Swapping residues in a minibinder for Hexamita inflata NADPH oxidoreductase

The target is NADPH oxidoreductase from Hexamita inflata, possibly a single domain of it.

Target sequence: MKTIIVLFHPAPDKSHRNALIQSHLQQLHNITYHIISQQPFDPIYEQTLLKQFDRIIFQYPLYNYNIPGIGKLYLDAVLDKKLFRNKWLRIIITTGQPRMFYKTKLIQTVFKSWECVSELCGFVFEDPFVLFGLQKESKIIELKKILKR

Starting minibinder: SLDDLFDLKGGDYKTVEEAFEILRQWLMIQLREYQPGLSEEEVERRAQAIVEEVKRTGNLKNVFPRIRQ

Predicted structure:
């Protein structure tokens, strides 16, 4: 499955956890990494790029229980109700704090929001992945096996 | 209960003991960052003291205030 990972990070050189995920997943021949940081982007170019892939993955650190601001700008400009129908959608989230600091109901609210976006755009929604603070590389290796397909 | 506090049903931690070890390790990282003048012995002592408070109270409410003291 031809996959693009769009990584949203205002300061990607300071995100060790997202860089760790990238170092593992970009070893897969079916994975293309595309990083969106503080620089402007062209929504038409981004839509044309994303259409080339069977699976779109949005990866980002969780800021205030939400996507970073640049990620929201990207989604508002790029997602479309018609252009991405029947593509697979998966979300990869990292957190600074260990799992114990996040109530299950609050994390599930983030997932429910993405389920709604997926339904509006006609995506096939895959299970979200979260790497909580201090979780080990073994969690990433599990995800890598899933994404080889 | 401590099982509920750490969401052991979710499977991210196998036991309460594992969860407390993760908390202790994370606390040491935070203490080094927020109080860089502490010795490693003091970092370990303070981290363990916060863990013991969580064991006693069953909640994480005071963790961040204690890191910043």
């Amino acid at each position: 499955m031809k996959t693009i990972i769009v990584l949203f990070h205002p300061a990607p050189d300071k995100s060790h956890r997202n860089a760790l995920i990238q170092s593992h997943l970009q070893q897969l021949h079916n994975i293309t990494y595309h990083i969106i940081s503080q620089q402007p982007f062209d929504p038409i170019y981004e839509q044309t790029l994303l259409k080339q892939f069977d699976r779109i993955i949005f990866q980002y650190p969780l800021y205030n229980y939400n996507i970073p601001g640049i990620g929201k700008l990207y989604l508002d400009a790029v997602l479309d109700k018609k252009l991405f129908r029947n593509k697979w959608l998966r979300i990869i989230i990292t957190t600074g704090q260990p799992r114990m600091f996040y109530k299950t109901k609050l994390i599930q609210t983030v997932f429910k929001s993405w389920e709604c976006v997926s339904e509006l755009c006609g995506f096939v929604f895959e299970d979200p992945f979260v790497l909580f603070g201090l979780q080990k590389e073994s969690k990433i290796i599990e995800l890598k096996k899933i994404l080889k397909r | 209960s401590l099982d509920d506090l750490f969401d052991l049903k979710g499977g991210d931690y196998k036991t309460v003991e594992e969860a407390f070890e993760i908390l202790r390790q994370w606390l040491m990282i935070q203490l080094r960052e927020y109080q860089p003048g502490l010795s490693e012995e003091e970092v370990e002592r303070r981290a363990q003291a916060i863990v013991e408070e969580v064991k006693r109270t069953g909640n994480l409410k005071n963790v961040f205030p204690r890191i910043r003291q």

All structures and outcomes here come from a prediction model, not from measurement, and real binding may differ.

Round 1 tries F20L/Y34R, and the binder becomes more likely to bind, by the model. Both positions lie in its second helix, and neither has a steady contact with the target before or after. Elsewhere, binder Asp12 loses a salt bridge to target Lys139, so the contacts do not explain the gain. This variant becomes the reference, the design that further swaps are made on and compared with.

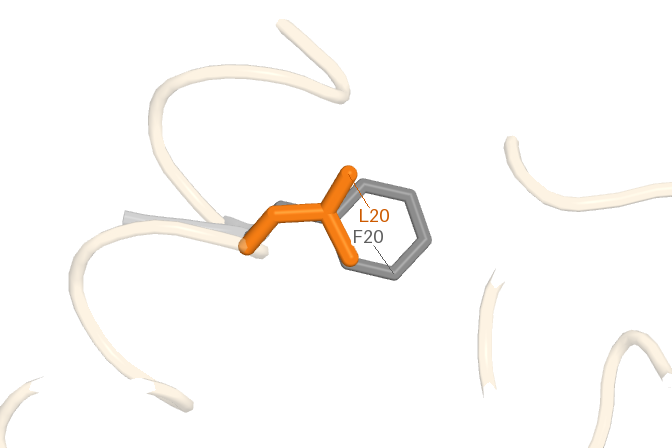
F20L, with no target residue close enough to draw; close-ups show the old side chain in gray, the new one in orange and target residues in blue. In every panel, a dashed line is a polar contact in that particular model; the discussion ignores those that don't recur across predictions.

In round 2, E33D is predicted to be neutral. The swap shortens an acidic side chain in the second helix, and neither version holds on to the target. Binder Trp26 stops packing against target Leu134, at no apparent cost. The reference is unchanged.

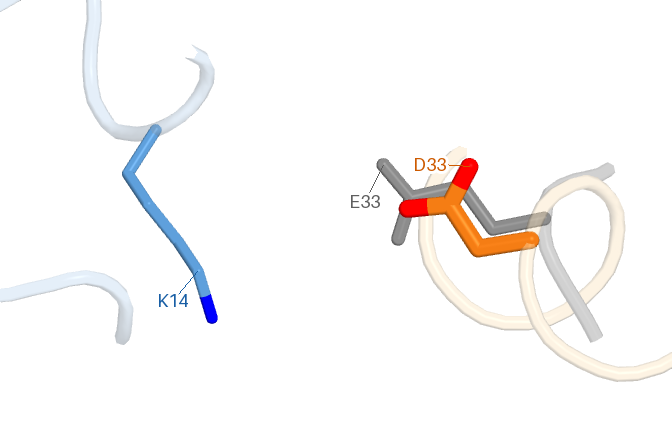
E33D, shown with target Lys14.

Round 3 pairs D12N/I22A, which is predicted to be deleterious. In a binder loop, Asn12 still lies against target Arg99, but trades the salt bridge there for a hydrogen bond to Gln135. In the second helix, Ile22 rests on target Pro98, Met100 and Leu134, whereas the small Ala22 only grazes the last two. Binder Tyr13 also loses its hydrogen bonds to the backbone of Arg99 and Met100. Thinner packing and a loosened loop may both contribute, and the pair is dropped.

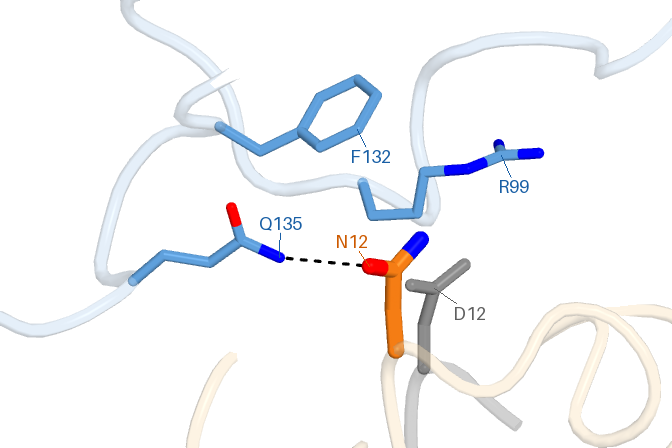
D12N, with target Arg99, Phe132 and Gln135.

With L60V/I67G in round 4, the design is far less likely to bind, by the model, and no reliable placement on the target emerges. Both swaps fall in the binder's C-terminal loop, where Leu60 sits against target Met100 and Phe101 and Ile67 makes no lasting contact. Valine may be too short to reach that greasy pair, while glycine may make the tail floppier. The reference keeps both residues.

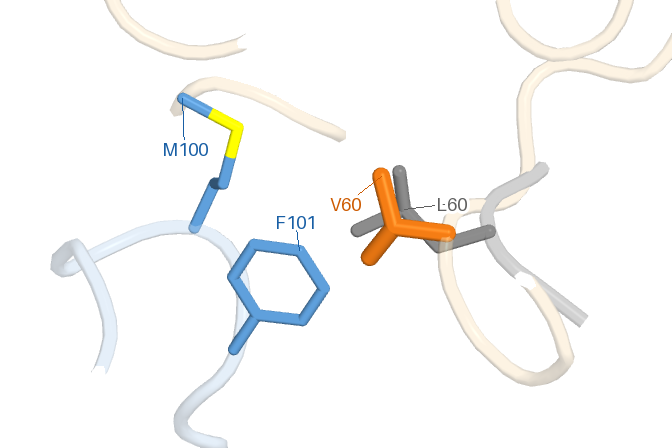
L60V, with target Met100 and Phe101.

Round 5 combines the loop swaps D7V/Y13F/L60K and is predicted to be strongly deleterious. The model cannot place this variant with confidence, so only the old contacts offer clues. Binder Asp7 just brushes target Arg99 and Thr104. Tyr13 both packs against Arg99 and Met100 and hydrogen-bonds to their backbone, and phenylalanine lacks its hydroxyl. Lys60 would bring a charge to the nonpolar Met100 and Phe101. Any of these could matter, and none is kept.

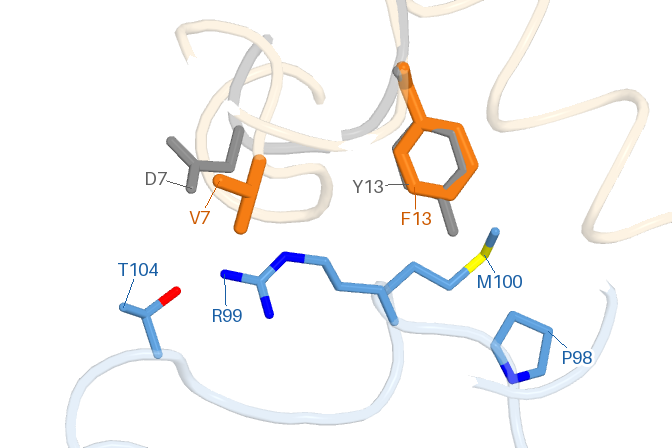
Y13F and D7V, with target Pro98, Arg99, Met100 and Thr104.

F6Y/Q25V, in round 6, leaves the binder much less likely to bind, by the model, again without a trustworthy bound position. In the reference, Phe6 in the first helix leans on target Met100, and Gln25 in the second skims Leu134. An added hydroxyl may fit poorly in a nonpolar contact, and beta-branched valine is less suited to a helix than glutamine. The two effects cannot be separated, and the reference stands.

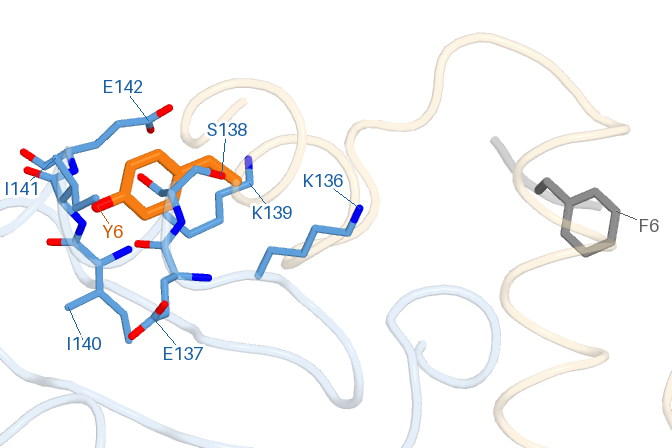
F6Y, with the variant laid onto the earlier design's pose and target residues Lys136 through Glu142 drawn.

Round 7 tests F6R/D12S, and the prediction is deleterious. Arg6 does not maintain the contact that Phe6 makes with target Met100, and Ser12 hardly reaches Arg99, giving up the salt bridge. Binder Tyr13 also loses its hydrogen bond to the Met100 backbone, and Trp26 comes away from Leu134. Together with round 6, this hints that phenylalanine suits position 6, although both rounds carry a second swap. The variant is set aside.

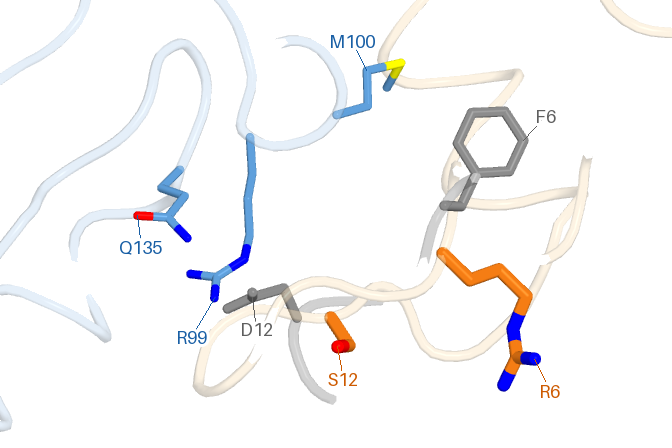
D12S and F6R, with target Arg99, Met100 and Gln135.

In round 8, Y13K/F64R makes the design less likely to bind, by the model. Lys13 keeps none of the tyrosine's packing or backbone hydrogen bonds at target Arg99 and Met100, and binder Asp12 loses its salt bridge. In the C-terminal loop, Phe64 lies against target Gln97 and Phe101, while Arg64 only hydrogen-bonds to Gln97. A flexible, positive lysine is plausibly a poor substitute for a ring next to the positive Arg99. Neither swap is retained.

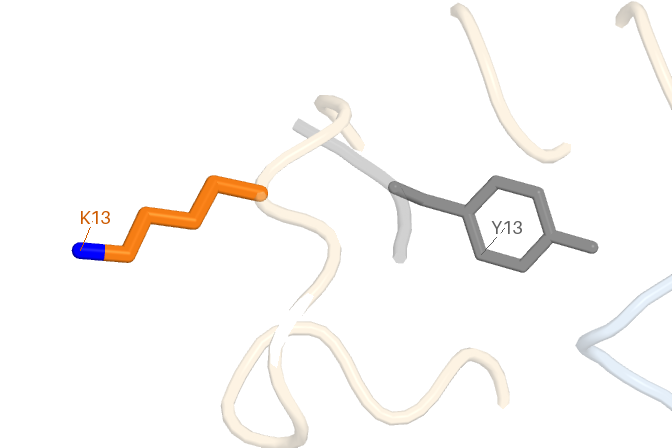
Y13K, with the old binder laid onto the new pose and no target residue near enough to draw.

Round 9 introduces D12A/I22E, which is predicted to be beneficial. Ala12 packs against target Arg99 without any salt bridge. Glu22 keeps the contacts with Pro98 and Leu134 but not with Met100, perhaps laying its methylene groups on the target while its charge stays in water. The contacts give no clear reason for the gain. They do show that the salt bridge at position 12 is dispensable here, so its loss is a doubtful explanation for rounds 3, 7 and 8. This variant is the new reference.

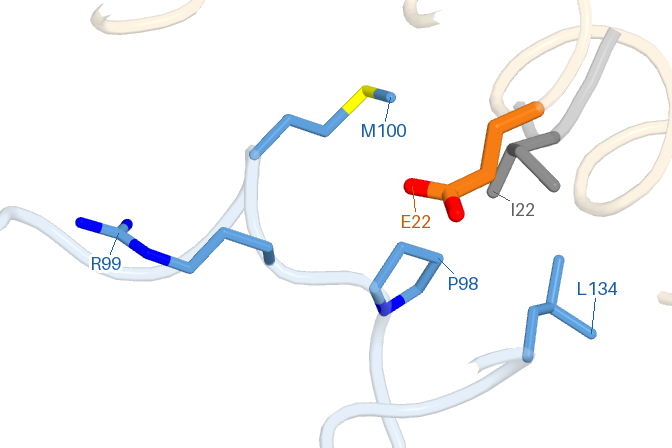
I22E, with target Pro98, Arg99, Met100 and Leu134.

For round 10, the swaps are E22L/K61L/V63D, and the model finds the result far less likely to bind. Leu22 touches target Leu134 but not Pro98, and position 61 makes no steady contact as either residue. In the same loop, Val63 rests on target Phe101 and Asp63 does not, probably because a carboxylate is a poor partner for an aromatic face. The binder shifts, with its Trp26 gaining a contact with Gln97 and its Tyr13 no longer packing on Arg99. All three swaps are discarded.

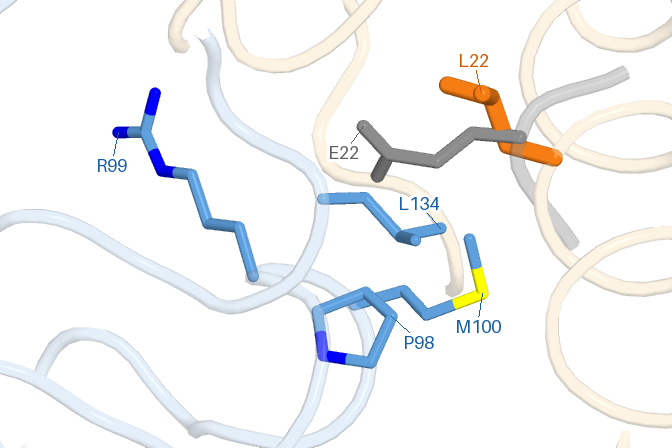
E22L, with target Pro98, Arg99, Met100 and Leu134.

Round 11, I29R/S39T, is predicted to be deleterious. In the second helix, Arg29 packs against target Leu134, which Ile29 only grazes, and loop position 39 has no stable contact either way. The contacts do not account for the loss, a reminder that touching more of the target need not help. The reference stays.

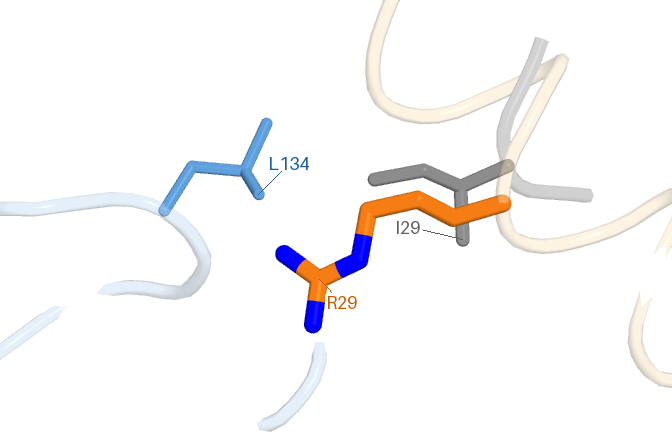
I29R, with target Leu134.

The model treats D3A, in round 12, as neutral. Neither Asp3 nor Ala3 engages the target from the first helix, so this charge appears to matter little. The swap is not adopted.

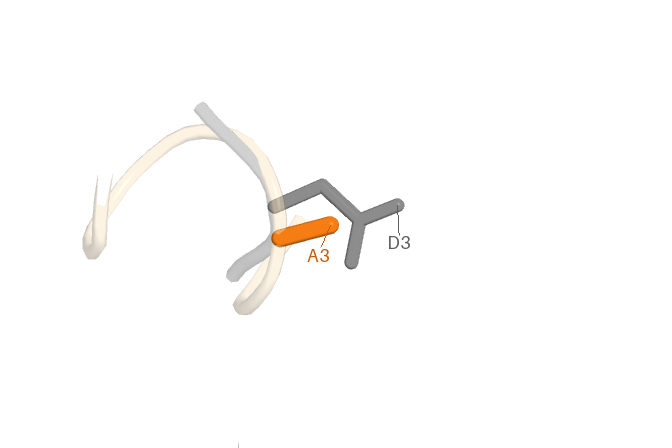
D3A, with no target residue within drawing range.

Round 13 makes the single swap L27V, and the binder is more likely to bind, by the model. Neither side chain has a lasting contact with the target. The position follows Trp26 in the second helix, so a smaller residue might change how the binder presents that ring, but this is conjecture. Val27 joins the reference.

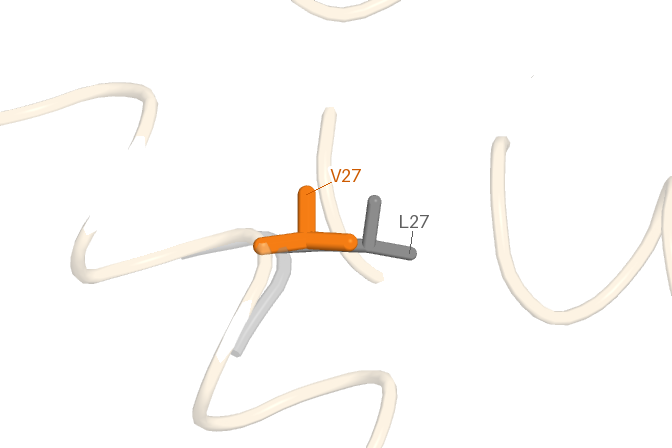
L27V, with no target residue close enough to show.

In round 14, Q35H makes no appreciable difference to the prediction. One polar residue replaces another in the loop after the second helix, and neither contacts the target consistently. The reference keeps Gln35.

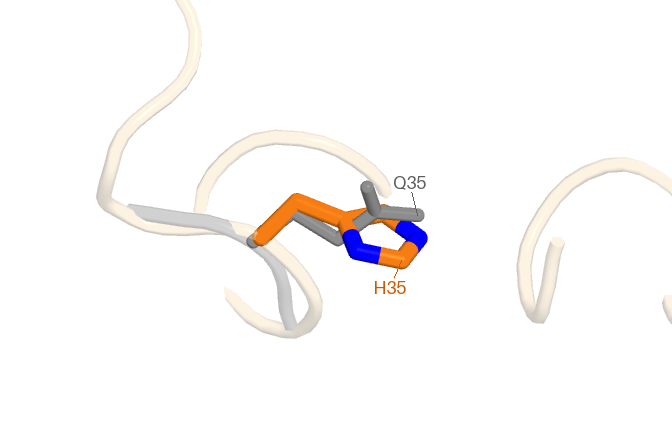
Q35H, with no target residue near enough to appear.

Round 15 brings together G10N/L60F/F64P, a set predicted to be beneficial. Asn10 gives the binder's early loop a contact with target Thr104 that glycine lacks. Phe60 takes over from leucine against Met100 and Phe101, where a broad ring should suit both the methionine sulfur and the aromatic neighbor. Pro64 gives up the contacts with Gln97 and Phe101, but may stiffen the tail, and binder Arg66 now rests on target Gly96. Binder Leu23, meanwhile, loses touch with Phe101. No single swap can take the credit, and all three enter the reference.

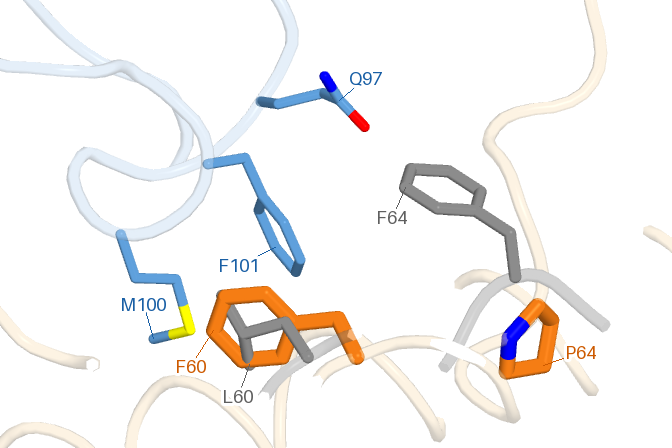
L60F and F64P, with target Gln97, Met100 and Phe101.

L23F/I29F, in round 16, is predicted to be strongly deleterious. In the second helix, Phe23 reaches target Phe101 as well as the Met100 that Leu23 touches. Phe29 loses isoleucine's light contact with Leu134, and binder Arg66 leaves Gly96. Another ring may crowd the patch that Phe60 already occupies, though the contacts alone do not explain so large a loss. The reference is retained.

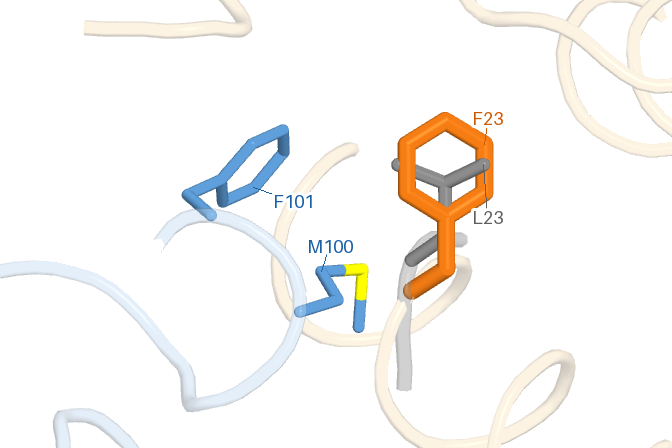
L23F, with target Met100 and Phe101.

Round 17 tries F6W/L23I, and by the model the design is much less likely to bind. Ile23 still meets target Met100, but Trp6 loses the contact that Phe6 has with it. The binder moves, so that its Asp4 forms a backbone hydrogen bond with target Arg99 and its Leu5 packs against Arg99 and Met100. Its Asn10 and Ala12 come away from Thr104 and Arg99, and Tyr13 loses its hydrogen bond to Met100. The larger ring or the branched isoleucine may disturb a close fit, and neither is kept.

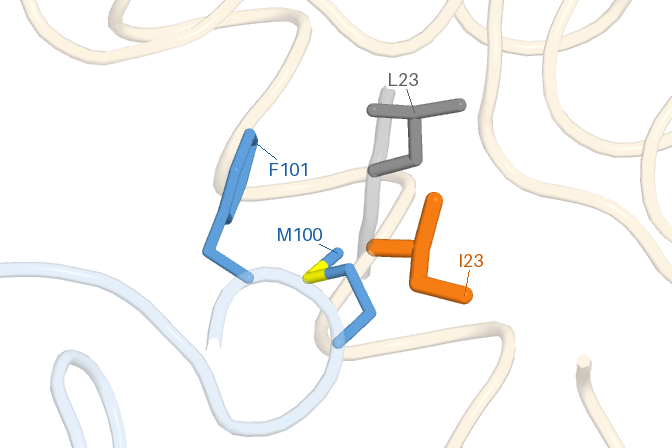
L23I, with target Met100 and Phe101.

The best design overall is the reference from round 15, carrying G10N/D12A/F20L/I22E/L27V/Y34R/L60F/F64P. By the model, it is far more likely to bind than the starting design, and its interface is predicted with confidence.

Final minibinder: SLDDLFDLKNGAYKTVEEALEELRQWVMIQLRERQPGLSEEEVERRAQAIVEEVKRTGNFKNVPPRIRQ

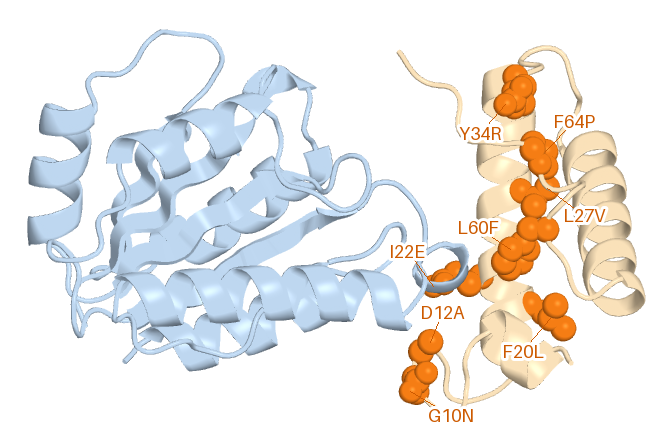
The final complex, with the target in pale blue, the binder in pale orange and side chains that differ from the start as orange spheres.

On this target, the predictions favor a binder that covers the stretch from Gly96 to Phe101, along with Thr104 and Leu134, mostly through nonpolar packing. Binder Phe6, Leu23 and Phe60 gather on target Met100, while Phe60 and Val63 cover Phe101. Trp26, never swapped, spans Gln97, Pro98, Phe101 and Leu134. Position 13 appears to need tyrosine, which packs against Arg99 and Met100 and hydrogen-bonds to the Met100 backbone. Position 22 does well with a side chain that reaches Pro98 and Leu134, even a charged one, and in the final model Glu22 touches Met100 too.

Around that core, binder Asp7 forms a salt bridge with target Arg99 and a hydrogen bond with Thr104, Asn10 rests on Thr104, and Arg66 rests on Gly96. Alanine is enough at position 12, and phenylalanine is not essential at 64.

The predictions weigh against charges at binder positions 6, 13, 60 and 63, shrinking 22 or 60, and replacing Phe6, Tyr13, Leu23 or Ile29 with the alternatives tried. Each of these warnings comes from combined swaps, so the blame is inferred. Positions away from the interface also deserve testing, since F20L/Y34R and L27V are predicted to help without any steady contact with the target.